# Fitting a nanobody to an endoglucanase surface

How do you grip a protein surface where greasy side chains lie among charged and polar ones? Burying hydrocarbon is favorable, but stripping water from a polar group is costly unless it finds a new partner. That is the problem at this site, made largely of strands, on an endoglucanase from *Acetivibrio cellulolyticus*.

Target sequence: MQTGFNLSIDTVEGNPGSSVVVPVKLSGISKNGISTADFTVTYDATKLEYISGDAGSIVTNPGVNFGINKESDGKLKVLFLDYTMSTGYISTDGVFANLNFNIKSSAAIGSKAEVSISGTPTFGDSTLTPVVAKVTNGAVNLE

Starting nanobody: QVQLVESGGGLVQPGRSLRLSCAASGYTDKLYYAAWYRQAPGKQRELVASILLSDIIHYADSVKGRFTISRDNGKNTVYLQMNSLKPEDTAVYYCNVGVRGYWGQGTQVTVSS

A model of the two together, with the target as the first chain:
């Protein structure tokens, strides 16, 4: 346990043919905060179409510090960097990003679309010290 | 092993231009993040310009309209075009790439008559 620092993707429910928001959350942030984040999200592109992603409420100065790029169907690069390198760190647990998807109308009811962290996420605190995250993956359960 | 080499600094008169380059060798990812910082003697290092992902670009107010950051992912190179240089732009300029804080050794820019 990295003393309780967690990167988690929620599991949510949704209907084929509708849209859904999948929150990505940080918890267990120490008093030194989070100044950098770099990770990749993969999602089941056979069931989900990515629309957009928004910075969550805990993200500081999101117009400058935060970005999500769709690298390909099923692959998103997520980045946060406090450009001040000191005082703009994230200090509060909560929603880091909201991922907006359409659920394809062809997706089977009763199945699930996984939304997962690919590889090892990279985080750093306000002292530029690496912070190891425990990862919990998420999904969209189709109902 | 990642190594950064800044180049393109020098001594120039006010109103002139310089183009800084930062070559990132050993870096195997795309340059998703790149920035230029500067530090004048006795001052803190400050952000000059940054580029995040494909098109999120930020400039310090003091350089907006005069400086342009760019990158060439095919060459793993970051650039800073500095136009209309002023004496207050005098500093050592540092390249920073990657979220893990890879830094170069810096290149001196001196703007004086």
């Amino acid at each position: 346990m990295q003393t309780g620092f967690n990167l988690s993707i929620d599991t949510v429910e949704g209907n084929p043919g509708s849209s859904v928001v999948v929150p990505v959350k940080l918890s267990g942030i120490s008093k030194n905060g989070i100044s950098t984040a770099d990770f990749t999200v993969t999602y089941d592109a056979t069931k989900l179409e990515y629309i957009s992603g928004d910075a969550g409420s805990i993200v500081t100065n999101p117009g400058v510090n935060f970005g999500i790029n769709k690298e390909s169907d099923g692959k998103l690069k997520v980045l946060f960097l406090d450009y001040t390198m000191s005082t703009g760190y994230i200090s509060t647990d909560g929603v880091f990003a909201n991922l907006n998807f359409n659920i394809k109308s062809s997706a089977a009811i009763g199945s699930k679309a996984e939304v997962s962290i690919s590889g090892t996420p990279t985080f750093g605190d306000s002292t530029l010290t690496p912070v190891v995250a425990k990862v919990t993956n998420g999904a969209v359960n189709l109902e | 092993q990642v190594q950064l080499v800044e180049s393109g600094g020098g001594l120039v008169q006010p109103g002139r231009s310089l183009r800084l380059s930062c070559a990132a060798s050993g870096y195997t990812d795309k340059l998703y993040y790149a920035a230029w910082y500067r530090q004048a003697p006795g001052k803190q290092r400050e952000l000059v310009a940054s580029i995040l992902l494909s098109d999120i670009i930020h400039y310090a107010d003091s350089v907006k309209g005069r400086f342009t950051i760019s990158r060439d992912n095919g060459k793993n190179t970051v650039y800073l075009q500095m136009n209309s240089l002023k004496p207050e732009d005098t500093a050592v300029y540092y390249c920073n790439v990657g979220v893990r804080g890879y830094w170069g050794q810096g290149t001196q820019v001196t703007v004086s008559s």

However believable, all structures and outcomes here are computed, not measured. Each mutant carries script-chosen swaps in the binder and is compared with the running best, initially the starting nanobody. Numbering is sequential along each chain, not by antibody convention.

## 1. Y33V, L52Y, S54N

Q: Binder Tyr33 touches target Leu81, Leu52 meets target Phe66 and Leu79, and Ser54 grazes target Asn69. What do these swaps do?

A: They are predicted to destabilize the complex. No reliable pose emerges to explain why.

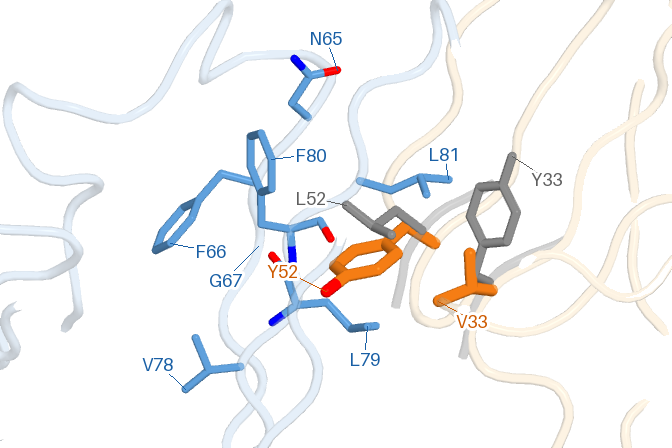
L52Y and Y33V overlaid on the earlier pose near target Phe66, Leu79 and Leu81, with old side chains gray, new ones orange and target residues blue. Only one of the repeated predictions is pictured each time, with dashes for its possible hydrogen bonds; a bond that most other predictions lack is treated as absent in the text.

## 2. Y32K, Y33E, L52A

Q: Binder Tyr32 hydrogen-bonds to target Glu71 and lies against target Lys77 and Leu79. What if it and its neighbor become charged while Leu52 shrinks?

A: The modelled interaction gets weaker. The pose is uncertain, but lost hydrophobic packing is a plausible cause.

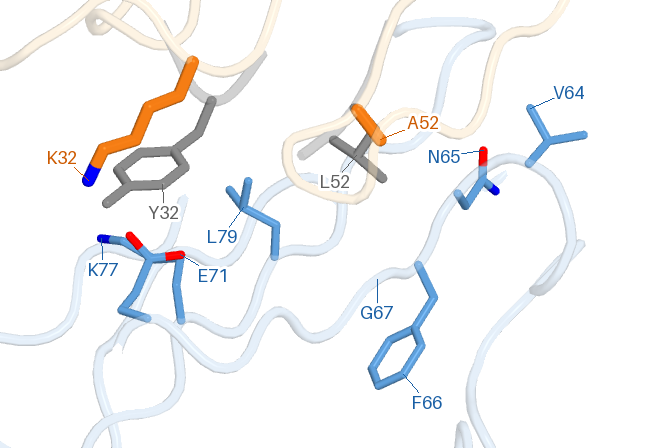
L52A and Y32K overlaid on the earlier pose, near target Phe66, Glu71 and Lys77.

## 3. I56R, G101Q

Q: Binder Ile56 only skims the target around Val64 and Phe66, and Gly101 has no lasting partner. How do longer, polar side chains fare?

A: This mutant comes out ahead in the prediction and becomes the running best. Arg56 hydrogen-bonds to the backbone of target Phe66, while Gln101 reaches target Met85 and Leu128. Either could outweigh binder Asp29 approaching the like-charged target Asp38.

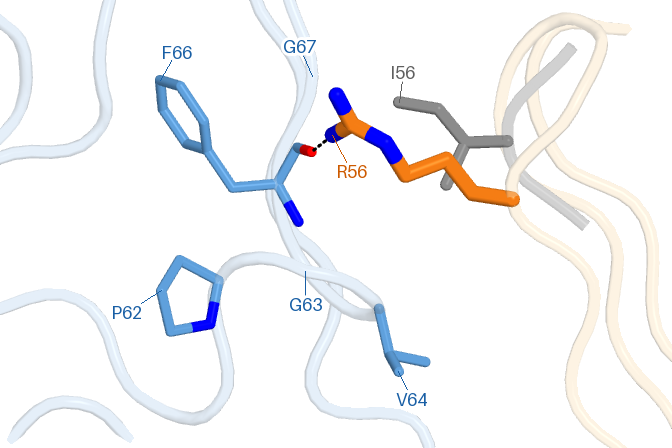
I56R beside target Val64, Phe66 and Gly67.

## 4. Y32M, L52V, H58F

Q: Binder His58 rests on target Val64. What if it becomes phenylalanine while Tyr32 loses its ring and Leu52 shortens?

A: The combination is predicted to be very harmful. No dependable pose results, though methionine could not replace tyrosine's hydrogen bond to target Glu71.

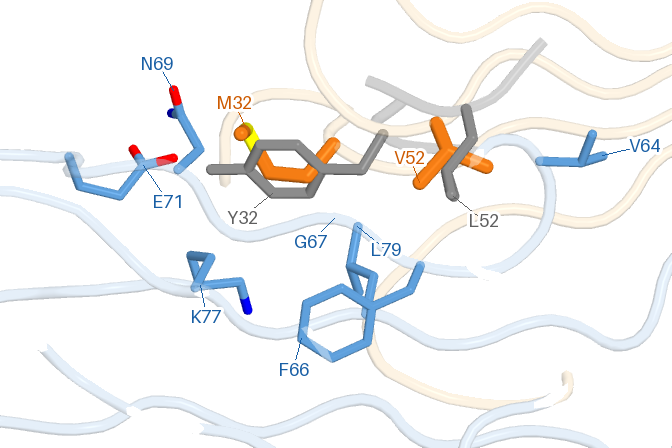
Y32M and L52V near target Phe66, Glu71 and Leu79.

## 5. Y32F, L53E

Q: Binder Leu53 covers target Gly67, Ile68, Asn69 and Leu79. What if it turns acidic and Tyr32 drops its hydroxyl?

A: The modelled interaction gets much weaker, and the binder's placement is unclear. A buried charge, a missing bond to target Glu71, or both may be responsible.

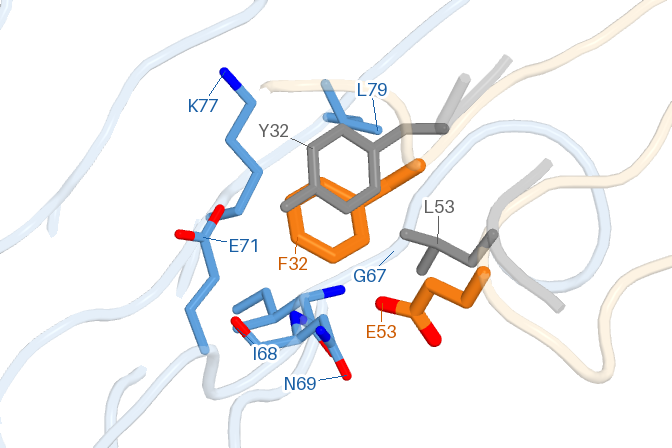
Y32F and L53E near target Gly67, Asn69 and Glu71.

## 6. L52D, Q101A

Q: Binder Leu52 sits on target Phe66 and Leu79, and Gln101 on target Met85 and Leu128. Can aspartate and alanine stand in?

A: They are predicted to destabilize the complex greatly. Without a trustworthy pose, we can only suspect that charge and a shortened side chain suit these greasy patches poorly.

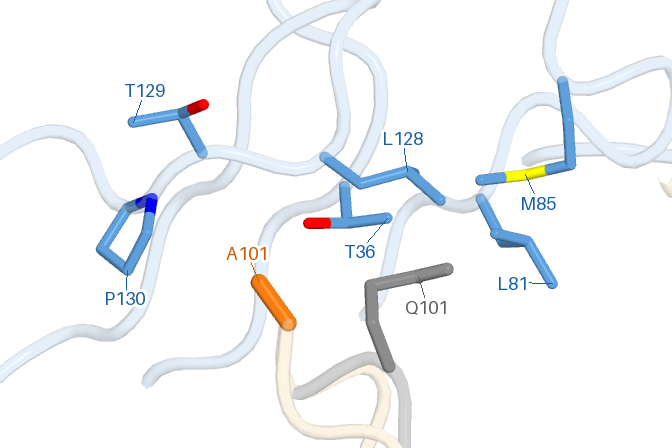
Q101A near target Met85 and Leu128.

## 7. H58R, Q101L

Q: What about arginine for binder His58, at target Val64, and leucine for Gln101, at target Met85 and Leu128?

A: The pair comes out behind in the prediction. Arg58 keeps its contact, while Leu101 trades target Met85 for Thr36, possibly a poorer fit.

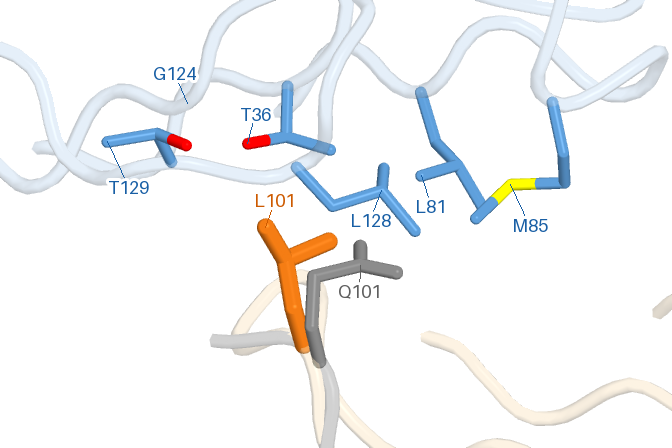
Q101L among target Thr36, Met85 and Leu128.

## 8. K30G, L52F, Q101L

Q: Binder Lys30 forms a salt bridge with target Glu71. What if that goes, Leu52 becomes aromatic and Gln101 again becomes leucine?

A: Together the swaps are predicted to be harmful. Phe52 adds target Asn65 and Tyr83 to its contacts, but Gly30 has no steady partner, Leu101 shifts to target Gly124 and Pro130, and binder Leu53 loses some packing. Q101L, shared with mutant 7, is a suspect.

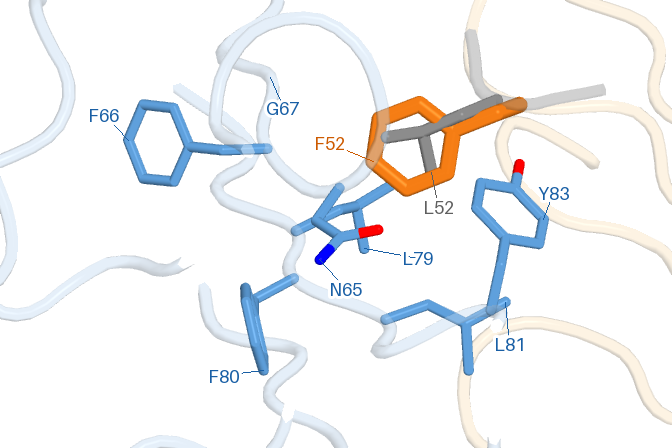
L52F among target Asn65, Phe66, Leu79 and Tyr83.

## 9. Y33F, S50T, V99I

Q: Binder Tyr33 touches target Leu81, Val99 meets target Thr36, Asp38 and Leu81, and Ser50 has no regular contact. Do conservative swaps matter?

A: They are predicted to be harmless, with no clear gain, so the running best stays. Phe33 keeps target Leu81, Ile99 loses it, and Thr50 reaches target Tyr83. Gains and losses may cancel.

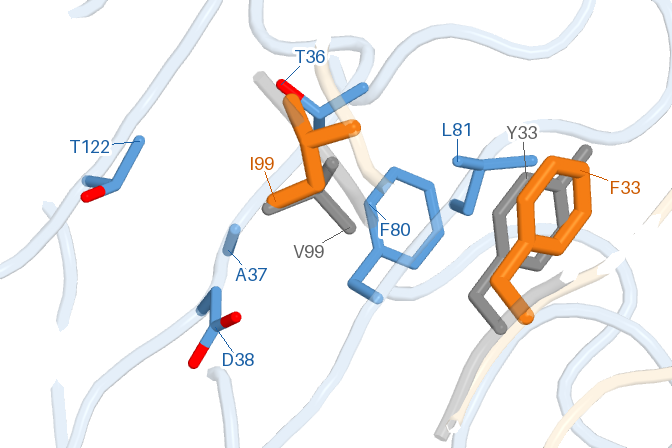
V99I and Y33F near target Thr36, Asp38 and Leu81.

## 10. Y32G, R56L

Q: Binder Tyr32 and Arg56 hydrogen-bond to target Glu71 and the Phe66 backbone, respectively. How do glycine and leucine compare?

A: The modelled interaction gets weaker. Gly32 makes no lasting contact and Leu56 leans on target Gly67, so the lost bonds and ring packing probably contribute.

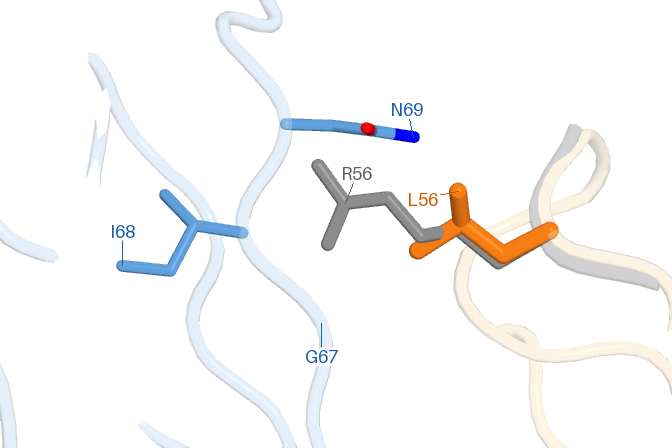
R56L near target Gly67, with the old binder overlaid on the new pose.

## 11. K30G, L52F, R100L

Q: Binder Arg100 lies against target Thr122. What if it becomes leucine, alongside K30G and L52F from mutant 8?

A: This set is predicted to stabilize the complex and is carried forward. Phe52 spans target Asn65, Phe66, Leu79 and Tyr83, and Leu100 meets target Thr36 and Leu128. Binder Ser50 and Arg56 gain hydrogen bonds to target Tyr83 and the Val64 backbone, respectively. Broader packing may repay the lost salt bridge, and the contrast with mutant 8 points to keeping Gln101, adding Leu100, or both.

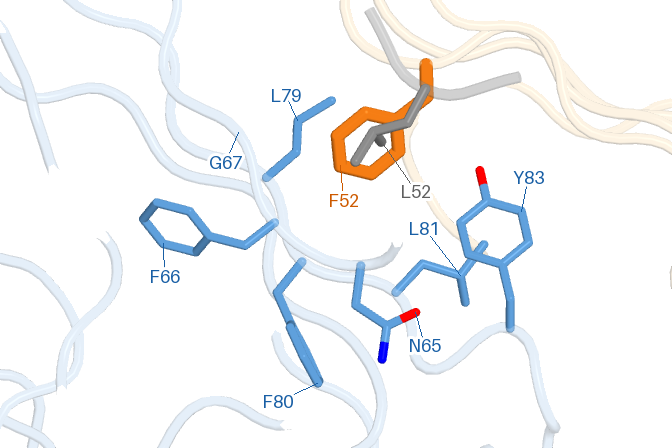
L52F with target Asn65, Phe66, Leu79 and Tyr83.

## 12. S50R, G98H

Q: Binder Ser50 now bonds to target Tyr83, and Gly98 brushes target Asp38. Is there room for larger residues?

A: In the prediction, this mutant comes out behind. His98 touches target Thr122. Arg50 bonds to the backbone of target Val64 while binder Arg56 loses that bond, suggesting competition.

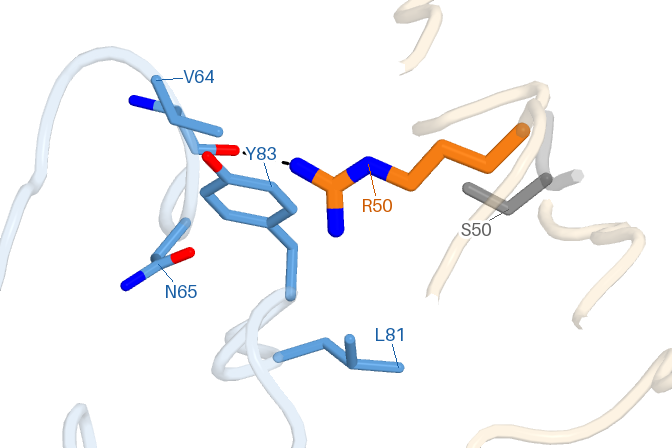
S50R near target Val64 and Tyr83.

## 13. F52Y, L53V

Q: Binder Phe52 and Leu53 together cover target Asn65 through Asn69, plus Leu79 and Tyr83. What if one gains a hydroxyl and the other shortens?

A: The modelled interaction gets far weaker, with no convincing pose. Tyr52 also appears in mutant 1, hinting that its hydroxyl fits badly, though neither mutant isolates it.

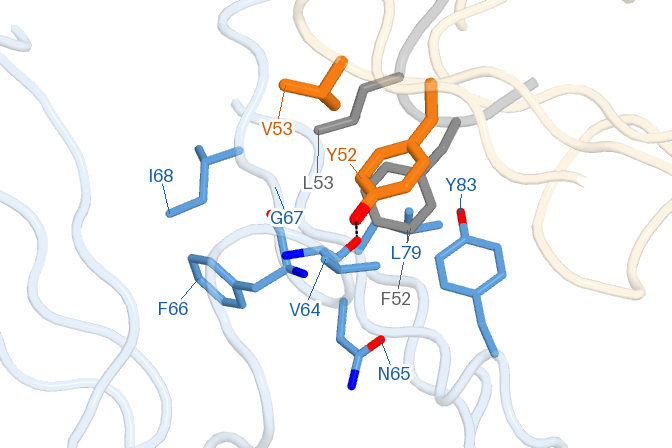
F52Y and L53V near target Phe66, Gly67 and Leu79.

## 14. Y32S, S50N, R56H

Q: Binder Tyr32, Ser50 and Arg56 all hydrogen-bond to the target. Can other polar residues do their jobs?

A: These are predicted to be very harmful. Ser32 and Asn50 preserve the bonds to target Glu71 and Tyr83, but His56 hardly reaches the surface. The missing tyrosine ring and arginine's bonds to the backbone are likely costs.

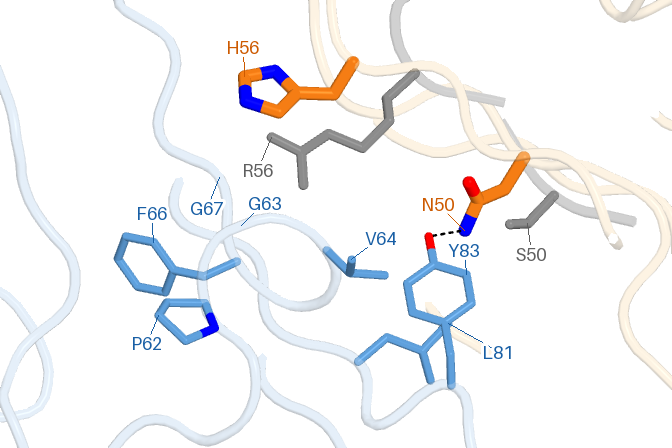
R56H and S50N near target Val64, Phe66 and Tyr83.

## 15. S54P, H58K

Q: Binder Ser54 has no steady partner, and His58 now rests on target Tyr83. What do proline and lysine bring?

A: They are predicted to be helpful, giving a new running best. Pro54 settles against target Asn69, Lys58 has no consistent contact, and binder Asp29 bonds to target Thr122, though close to target Asp38 again. Target Tyr83 loses its bond to binder Ser50 but meets binder Tyr33. Proline may also steady its loop, but the swaps are not tested separately.

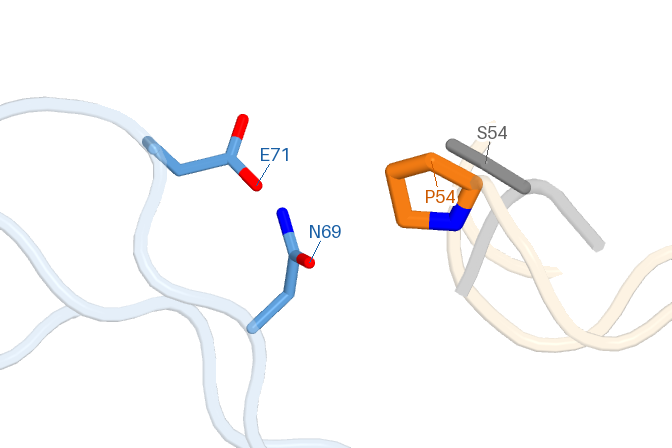
S54P beside target Asn69 and Glu71.

## 16. Y32L, L100M

Q: Binder Tyr32 still bonds to target Glu71, and Leu100 now touches target Thr122. How do leucine and methionine fare?

A: They are predicted to destabilize the complex substantially. Met100 moves to target Thr36 and Met85. Leu32 touches target Asn69 and Lys77 but lacks the bond to Glu71, a probable cost, and binder Asp29 loses its hydrogen bond too.

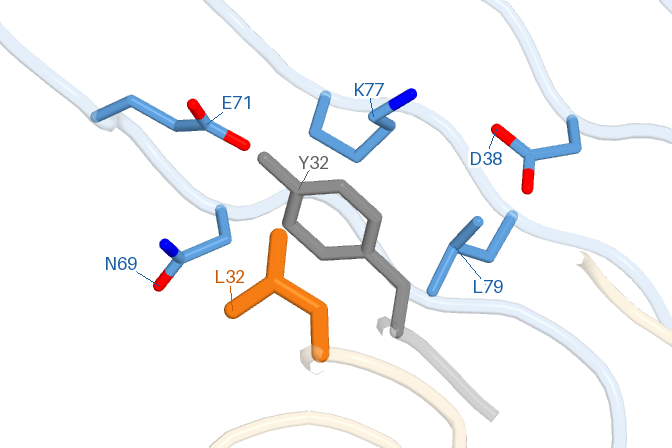
Y32L near target Asn69, Glu71 and Lys77.

## 17. L53T, P54H, V99M

Q: Binder Leu53 and Pro54 share target Asn69, while Val99 meets target Thr36, Asp38 and Leu79. What happens when all three change?

A: The mutant comes out far behind in the prediction. His54 bonds to target Asn69 and Met99 adds target Phe80 and Leu81, but Thr53 retains only target Gly67, and binder Tyr32 loses its hydrogen bond. The new contacts apparently cannot replace the old.

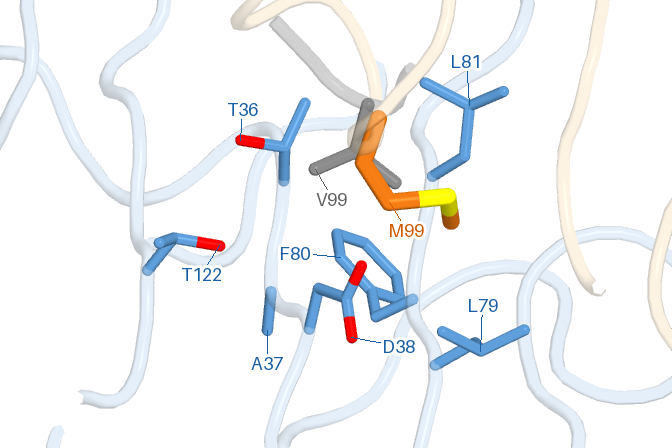
V99M among target Thr36, Asp38, Phe80 and Leu81.

## What this target wants

Mutant 15 is the overall best, far ahead of the start in the prediction. It carries K30G, L52F, S54P, I56R, H58K, R100L and G101Q.

Final nanobody: QVQLVESGGGLVQPGRSLRLSCAASGYTDGLYYAAWYRQAPGKQRELVASIFLPDRIKYADSVKGRFTISRDNGKNTVYLQMNSLKPEDTAVYYCNVGVLQYWGQGTQVTVSS

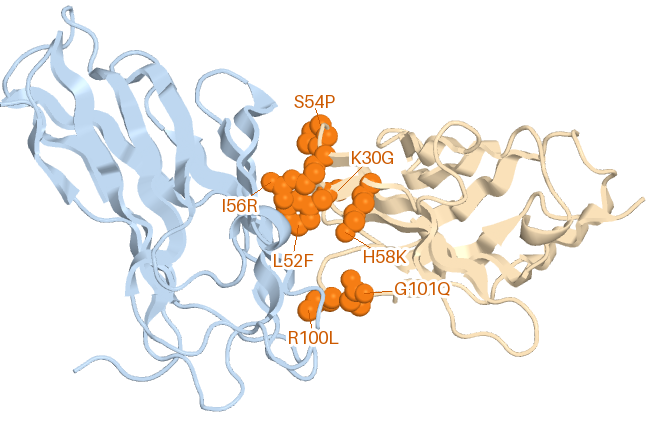
The final complex, with the target pale blue, the binder pale orange and side chains changed from the start as orange spheres.

The predictions favor a hydrophobic center flanked by hydrogen bonds. On the binder, that means phenylalanine at 52 over target Phe66, Leu79 and Tyr83, and leucine at 53 along target Gly67 to Asn69. Tyrosine at 32 offers both a ring and a bond to target Glu71, while arginine at 56 reaches the target backbone. Proline at 54, aliphatic residues at 99 and 100, and glutamine at 101 complete the contact.

The predictions disfavor mutants that replace binder Tyr32 or Arg56, shrink or acidify 52 or 53, or put tyrosine at 52 or leucine at 101. Because the swaps always come in groups, these preferences are inferred from combinations.